Mutating a nanobody against translation initiation factor 2 subunit beta

The target is translation initiation factor 2 subunit beta: MKYEELLKRAMSLIPKEVKDRERFEVPSVSSSIQGNKTIVHNFLKICNYLNRDPKHVMKFFDRELATVGVLEDQRAVFVGRFSNSLLQKKLEKYVQEFVLCKECGKPDTKIVKEGRISMLKCTACGAWRPVRTIK

The starting nanobody, numbered sequentially rather than by an antibody scheme, is: EVQLVESGGGLVQPGGSLTLSCAASGSTISSYNMAWYRQAPGKKRELVAGITARGSAFYMDSVKGRFTISRDNAKNSVYLQMNSLRAEDTAVYYCAAHDSYDDSVGSKYWGQGTLVTVSS

Predicted complex (target, then binder):
């Protein structure tokens, strides 16, 4: 499909909230509990979909679960037993806090540094706002 | 090119109020995100408050509830209402204009600053 045709399709999807959500959905967490550890099998895939540094996402989960996680290949391994539904809720919280633009609702954002402050910058509408720094 | 001139700084007692103004010229600021920064003696310049081109405001924790940023695009101006001033608010205050679409938190245009001193 030609680039111009793809661009025209993207531009023609002007905005019902339903259509905007069809383009972006919070990924589903794939996880299992093994002993006193919880494995998120698709962790790196989630980070890539969100276009976020895995270290940033890992740090968020470490703090939200009050635990320590390590990245093993494509997956995250956290100390402790955490249900899939809890992990999914934490991922949804991450997306709301660190991914979605408050002005336009789109996920087309990035985290940039302004001195010591982390800023969420929307590339779709130009808005920016501070986000908390995760320790 | 945008040129920014701050005004309204001065000496004020703790608990007092002050309004800073930032007048822009050379271009309209209507498409710019605008911000106030401050620099205290011996410290690095820090962000204080910002307001998007569409009027959404944010504040650093140190000033939330005490400062209000606003814009008046018809006057090509931005304001910072500062209430309940404290000694630690003493600084040179700078107005900045950020390009809404620059990837690096925007290309910035800076004013020359206005001094606020909070002292008994």
């Amino acid at each position: 499909m030609k680039y111009e045709e793809l661009l025209k399709r993207a531009m023609s999807l002007i905005p019902k909230e339903v259509k905007d959500r069809e383009r972006f959905e919070v990924p589903s967490v794939s996880s299992s509990i093994q002993g006193n550890k919880t494995i998120v099998h698709n962790f790196l895939k989630i980070c890539n979909y969100l276009n976020r540094d895995p270290k940033h996402v890992m740090k968020f989960f470490d703090r939200e679960l009050a635990t320590v996680g390590v990245l093993e290949d494509q997956r995250a391994v956290f100390v402790g037993r955490f249900s899939n539904s809890l992990l999914q809720k934490k991922l949804e919280k991450y997306v709301q806090e660190f991914v979605l633009c408050k002005e336009c609702g789109k996920p087309d954002t990035k985290i940039v540094k302004e001195g010591r402050i982390s800023m969420l910058k929307c590339t779709a509408c130009g808005a920016w706002r501070p986000v908390r720094t995760i320790k | 090119e945008v040129q920014l001139v701050e005004s309204g700084g001065g000496l004020v007692q703790p608990g007092g109020s002050l309004t800073l103004s930032c007048a822009a010229s050379g271009s309209t600021i209507s498409s710019y995100n605008m911000a106030w920064y401050r620099q205290a003696p011996g410290k690095k310049r820090e962000l204080v408050a910002g307001i998007t081109a569409r009027g959404s405001a944010f504040y650093m924790d140190s000033v939330k509830g005490r400062f209000t940023i606003s814009r008046d695009n018809a006057k090509n101006s931005v304001y910072l209402q500062m209430n309940s001033l404290r000694a630690e608010d003493t600084a040179v205050y700078y107005c900045a204009a950020h390009d809404s679409y620059d990837d690096s938190v925007g290309s910035k245009y800076w004013g020359q600053g206005t001094l606020v001193t909070v002292s008994s």

All structures and outcomes here are computed predictions, and no binding has been measured.

What happens when H98L puts a leucine in the binder's CDR3? Predicted affinity rises, and this variant becomes the incumbent, the design on which the next step builds. Both His98 and Leu98 rest against the target's Trp128, so the nonpolar leucine probably suits the indole ring better. The gain comes even though the binder's Tyr101 loses contact with the target's Cys125 and Gly126.

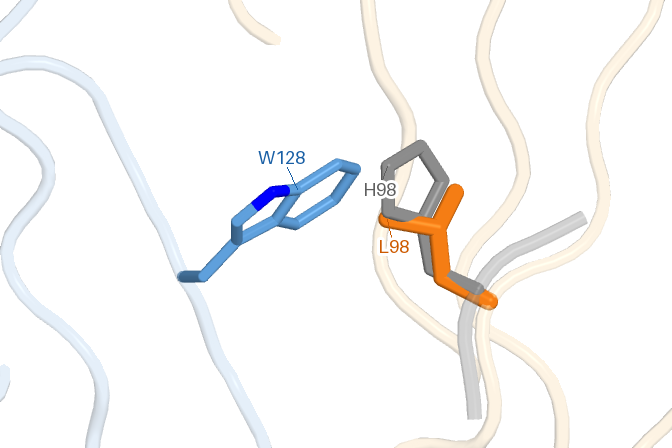
H98L beside the target's Trp128, with the old side chain gray, the new one orange and the target blue. The close-ups each come from a single predicted structure, whose polar contacts are dashed; the text goes by what most predictions agree on, which may be fewer bonds.

How does R54S in CDR2 fare? It is predicted to bind far worse and is dropped. Arg54 lies against the target's Glu103 and hydrogen-bonds to the backbone of its Cys125, whereas the serine variant cannot be placed reliably on the target. Serine probably lacks the reach for these loop residues, and it offers the glutamate no positive charge.

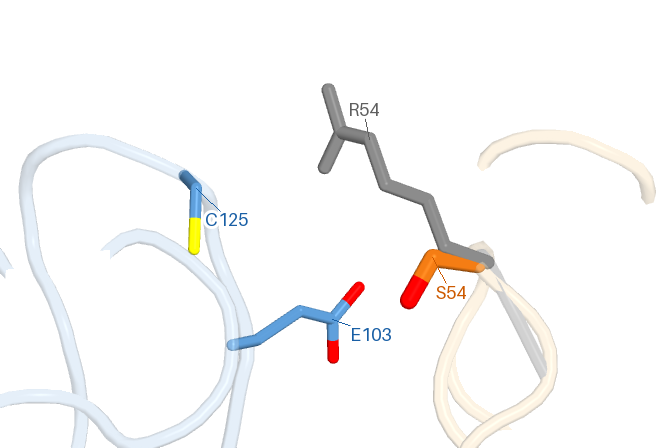
R54S laid onto the incumbent's pose, with the target's Glu103 and Cys125.

What do S100T and D103E do together in CDR3? Predicted affinity is about unchanged, so the incumbent stays. Ser100 makes a backbone hydrogen bond to the target's Lys121 and touches its Gly126, while Thr100 only grazes both. Glu103 on the binder gains a backbone hydrogen bond to the target's Lys110, which Asp103 only brushes. Meanwhile, the target's own Glu103 gains a salt bridge with the binder's Arg54 and loses a hydrogen bond from Ser56. These exchanges may cancel out.

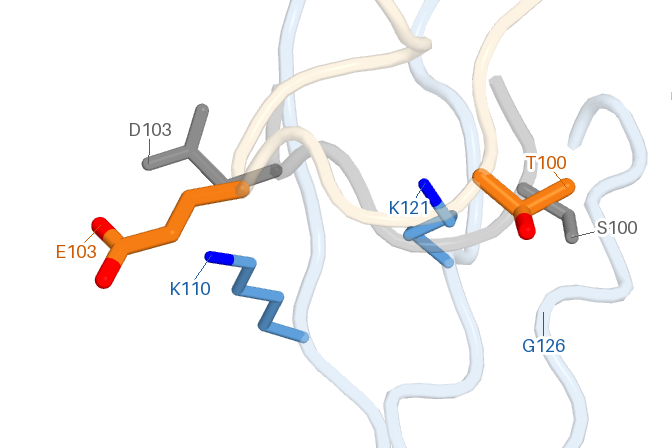
S100T and D103E with the target's Lys110, Lys121 and Gly126.

What follows when F58Y adds a hydroxyl in CDR2? Predicted affinity falls steeply, and phenylalanine stays. Phe58 sits against the target's Met119, Trp128, Arg129 and Pro130, but tyrosine yields no convincing complex. The hydroxyl may crowd this largely nonpolar patch or be buried without a partner.

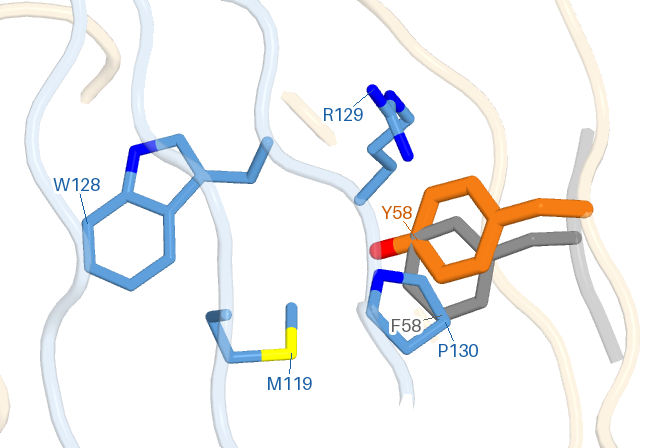
F58Y with the target's Met119, Trp128, Arg129 and Pro130.

Does A35I in CDR1 make a difference? It is predicted to be severely damaging and is discarded. Ala35 touches the target's Trp128 with only a methyl side chain. With isoleucine the binding arrangement becomes uncertain, suggesting too little room for a branched residue.

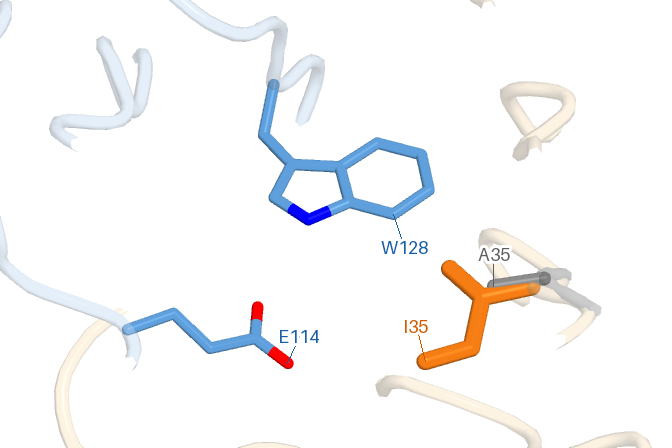
A35I laid onto the incumbent's pose, with the target's Glu114 and Trp128.

What if L98Q places an amide in CDR3? The variant underperforms badly in silico, so Leu98 remains. Leucine contacts the target's Trp128, while glutamine leaves the nanobody without a dependable pose. Leucine's advantage over both histidine and glutamine points to a preference for a nonpolar side chain here.

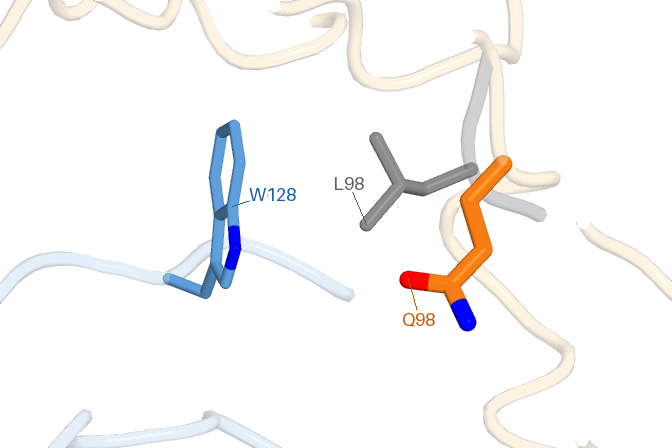
L98Q laid onto the incumbent's pose, with the target's Trp128.

How does CDR2 respond to F58K? The mutation is expected to reduce affinity greatly and is not kept. No clear binding mode replaces the one in which Phe58 meets the target's Met119, Trp128, Arg129 and Pro130. A flexible lysine probably cannot mimic the flat ring, and Arg129 may repel its charge.

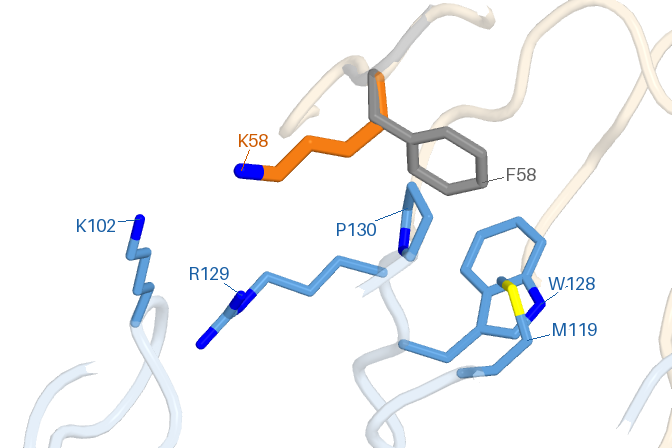
F58K laid onto the incumbent's pose, with the target's Lys102, Met119, Trp128, Arg129 and Pro130.

What comes of R54N in the same loop? Predicted affinity falls sharply, and Arg54 is retained. The variant has no trustworthy placement on the target. Asparagine can form hydrogen bonds, but like serine it is neutral and probably too short to reproduce arginine's contacts with the target's Glu103 and Cys125.

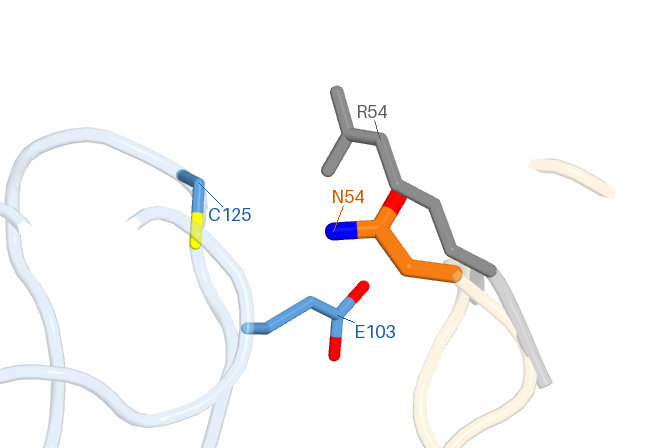
R54N laid onto the incumbent's pose, with the target's Glu103 and Cys125.

What is the effect of pairing S104D with S107K in CDR3? The pair is expected to enhance affinity, and both mutations join the incumbent. Neither position touches the target consistently, before or after. Nearby, the binder's Asp103 gains a salt bridge with the target's Lys121, while the binder's Asp102 loses a backbone hydrogen bond to that lysine. The binder's Val105 also settles against the target's Lys121 and Trp128. The new charges may reshape the loop, though neither can be credited alone.

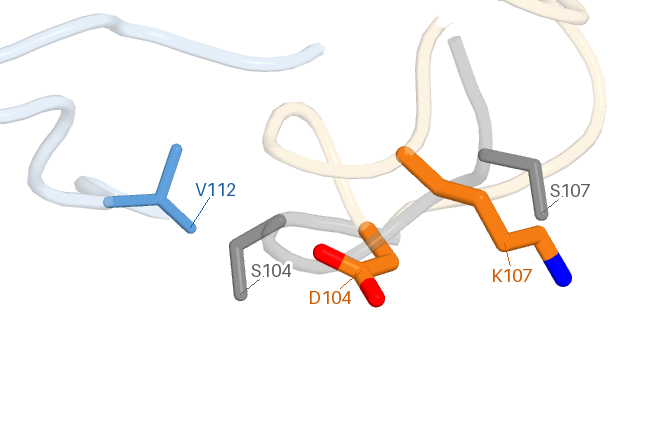
S104D and S107K with the target's Val112.

How does F58Y behave in this updated incumbent? It is again predicted to bind far worse and is rejected. Phe58 now contacts the target's Trp128, Arg129 and Pro130, and tyrosine still gives no well-defined complex. The repeat suggests that the difficulty lies with the hydroxyl itself.

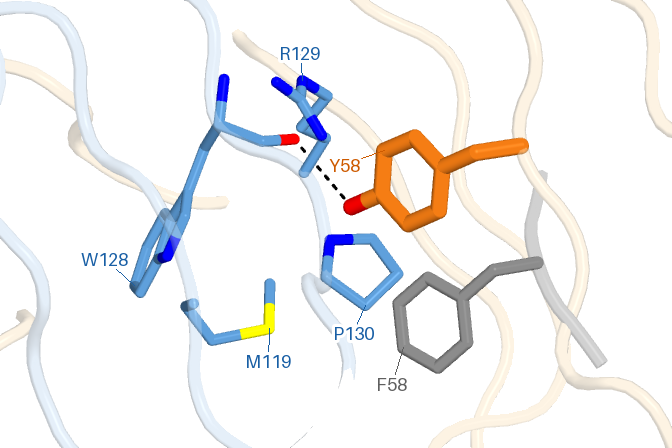
F58Y with the target's Met119, Trp128, Arg129 and Pro130.

What about N33F in CDR1 combined with S100Q in CDR3? This step is predicted to be highly damaging, and neither mutation is kept. Asn33 hydrogen-bonds to the backbone of the target's Gly126 and touches its Trp128, while Ser100 engages the target's Lys121 and Gly126. The double mutant cannot be positioned with confidence. Both replacements are larger, and a phenyl ring cannot make asparagine's hydrogen bond, but either mutation could be responsible.

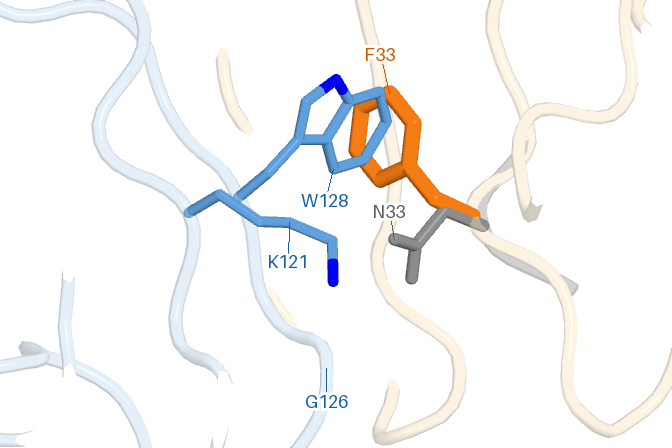
N33F laid onto the incumbent's pose, with the target's Lys121, Gly126 and Trp128.

Where do M34L in CDR1 and G50V in CDR2 lead? The variant underperforms by a wide margin in silico, leaving the incumbent in place. Met34 and Gly50 only skim the target's Trp128, so their contacts do little to explain why the pose becomes unreliable. Valine might not fit where glycine does, but this step cannot separate the two mutations.

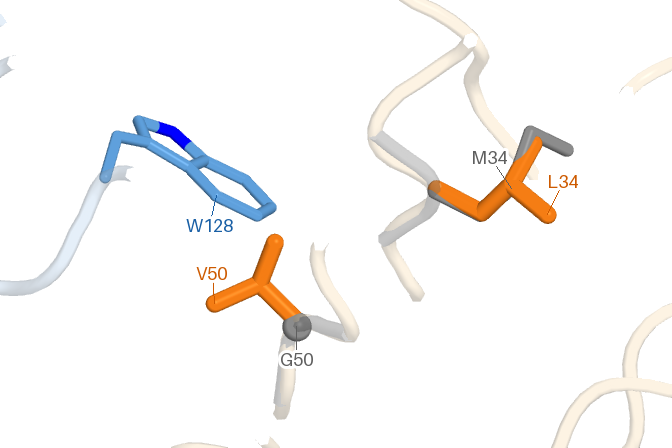
M34L and G50V laid onto the incumbent's pose, with the target's Trp128.

What does one extra carbon do in the CDR3 mutation V105I? The variant outperforms the incumbent in silico and replaces it. Ile105 keeps valine's contacts with the target's Val112, Lys121 and Trp128 and also reaches its Met119. The longer side chain probably covers the nonpolar surface of these strands more fully.

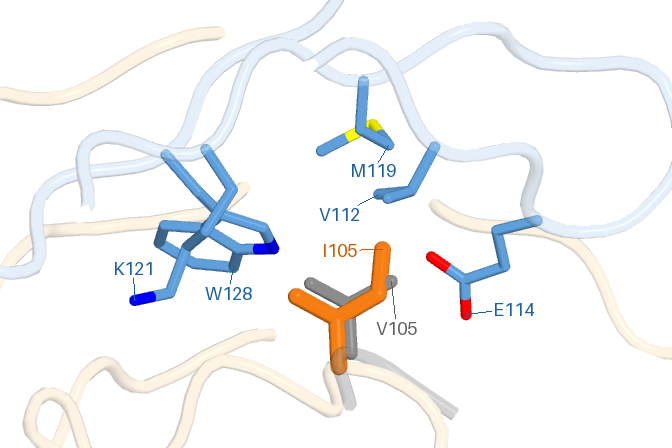
V105I with the target's Val112, Glu114, Met119, Lys121 and Trp128.

How does N33K in CDR1 compare? Predicted affinity drops a long way, so Asn33 stays. Asparagine's contacts with the target's Gly126 and Trp128 give way to an uncertain complex. Together with the earlier variant carrying N33F, this suggests a site suited to a compact, neutral hydrogen-bonding group.

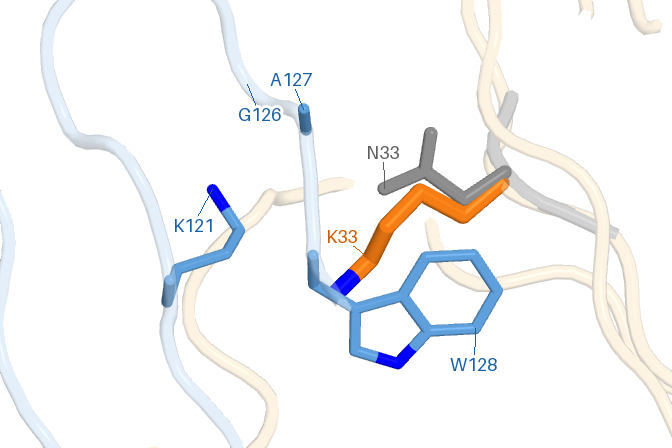
N33K laid onto the incumbent's pose, with the target's Lys121, Gly126, Ala127 and Trp128.

What results from S56T in CDR2 alongside K108R in CDR3? The pair is predicted to bind worse and is set aside. Arg108 preserves lysine's salt bridge with the target's Glu114, but Thr56 scarcely meets the target's Glu103, to which Ser56 hydrogen-bonds. The binder's Ser100 and Asp103 also lose their bonds to the target's Lys121, and Asp103 leaves the target's Thr123. These losses plausibly explain the decline, though neither mutation is tested alone.

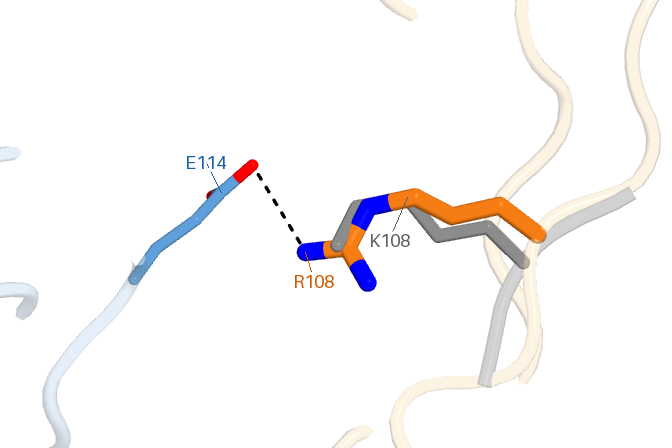
K108R with the target's Glu114.

The best design overall carries H98L, S104D, V105I and S107K, and is predicted to bind far better than the start, with a confidently modelled interface: EVQLVESGGGLVQPGGSLTLSCAASGSTISSYNMAWYRQAPGKKRELVAGITARGSAFYMDSVKGRFTISRDNAKNSVYLQMNSLRAEDTAVYYCAALDSYDDDIGKKYWGQGTLVTVSS

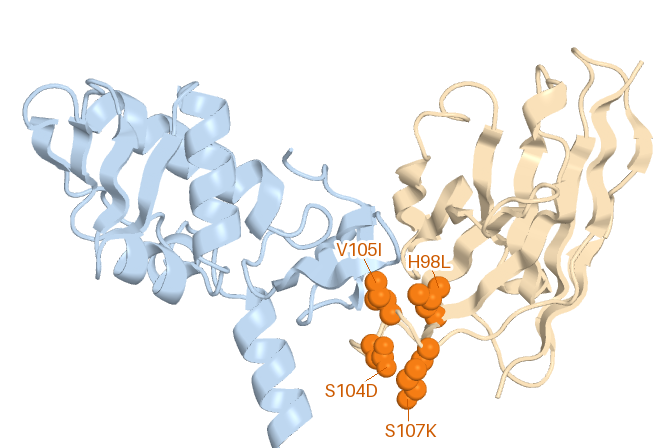
The final complex, with the target pale blue, the binder pale orange and side chains that differ from the start as orange spheres.

The predictions favor a binder that fits closely around the target's Trp128, using a small Ala35, an aromatic Phe58, aliphatic Leu98 and Ile105, and an Asn33 that also bonds to the target's backbone. The framework residues Leu47 and Met60, never varied here, extend the nonpolar contact to the target's Ile117.

Around this core, the favored design supplies polar partners. The binder's Thr52, Ser56 and long, positive Arg54 meet the target's Glu103. Its Tyr37 and Lys108 engage the target's Glu114, and its Ser100 and Asp103 hold the target's Lys121. The binder's Asp104 and Lys107 are favored as a pair, apparently through an indirect effect on CDR3.

The predictions argue against shorter neutral residues at binder position 54, a hydroxyl or positive charge at 58, polarity at 98, and added bulk at 33 or 35. Near the target's Trp128, even a seemingly conservative mutation can carry a large cost in predicted affinity.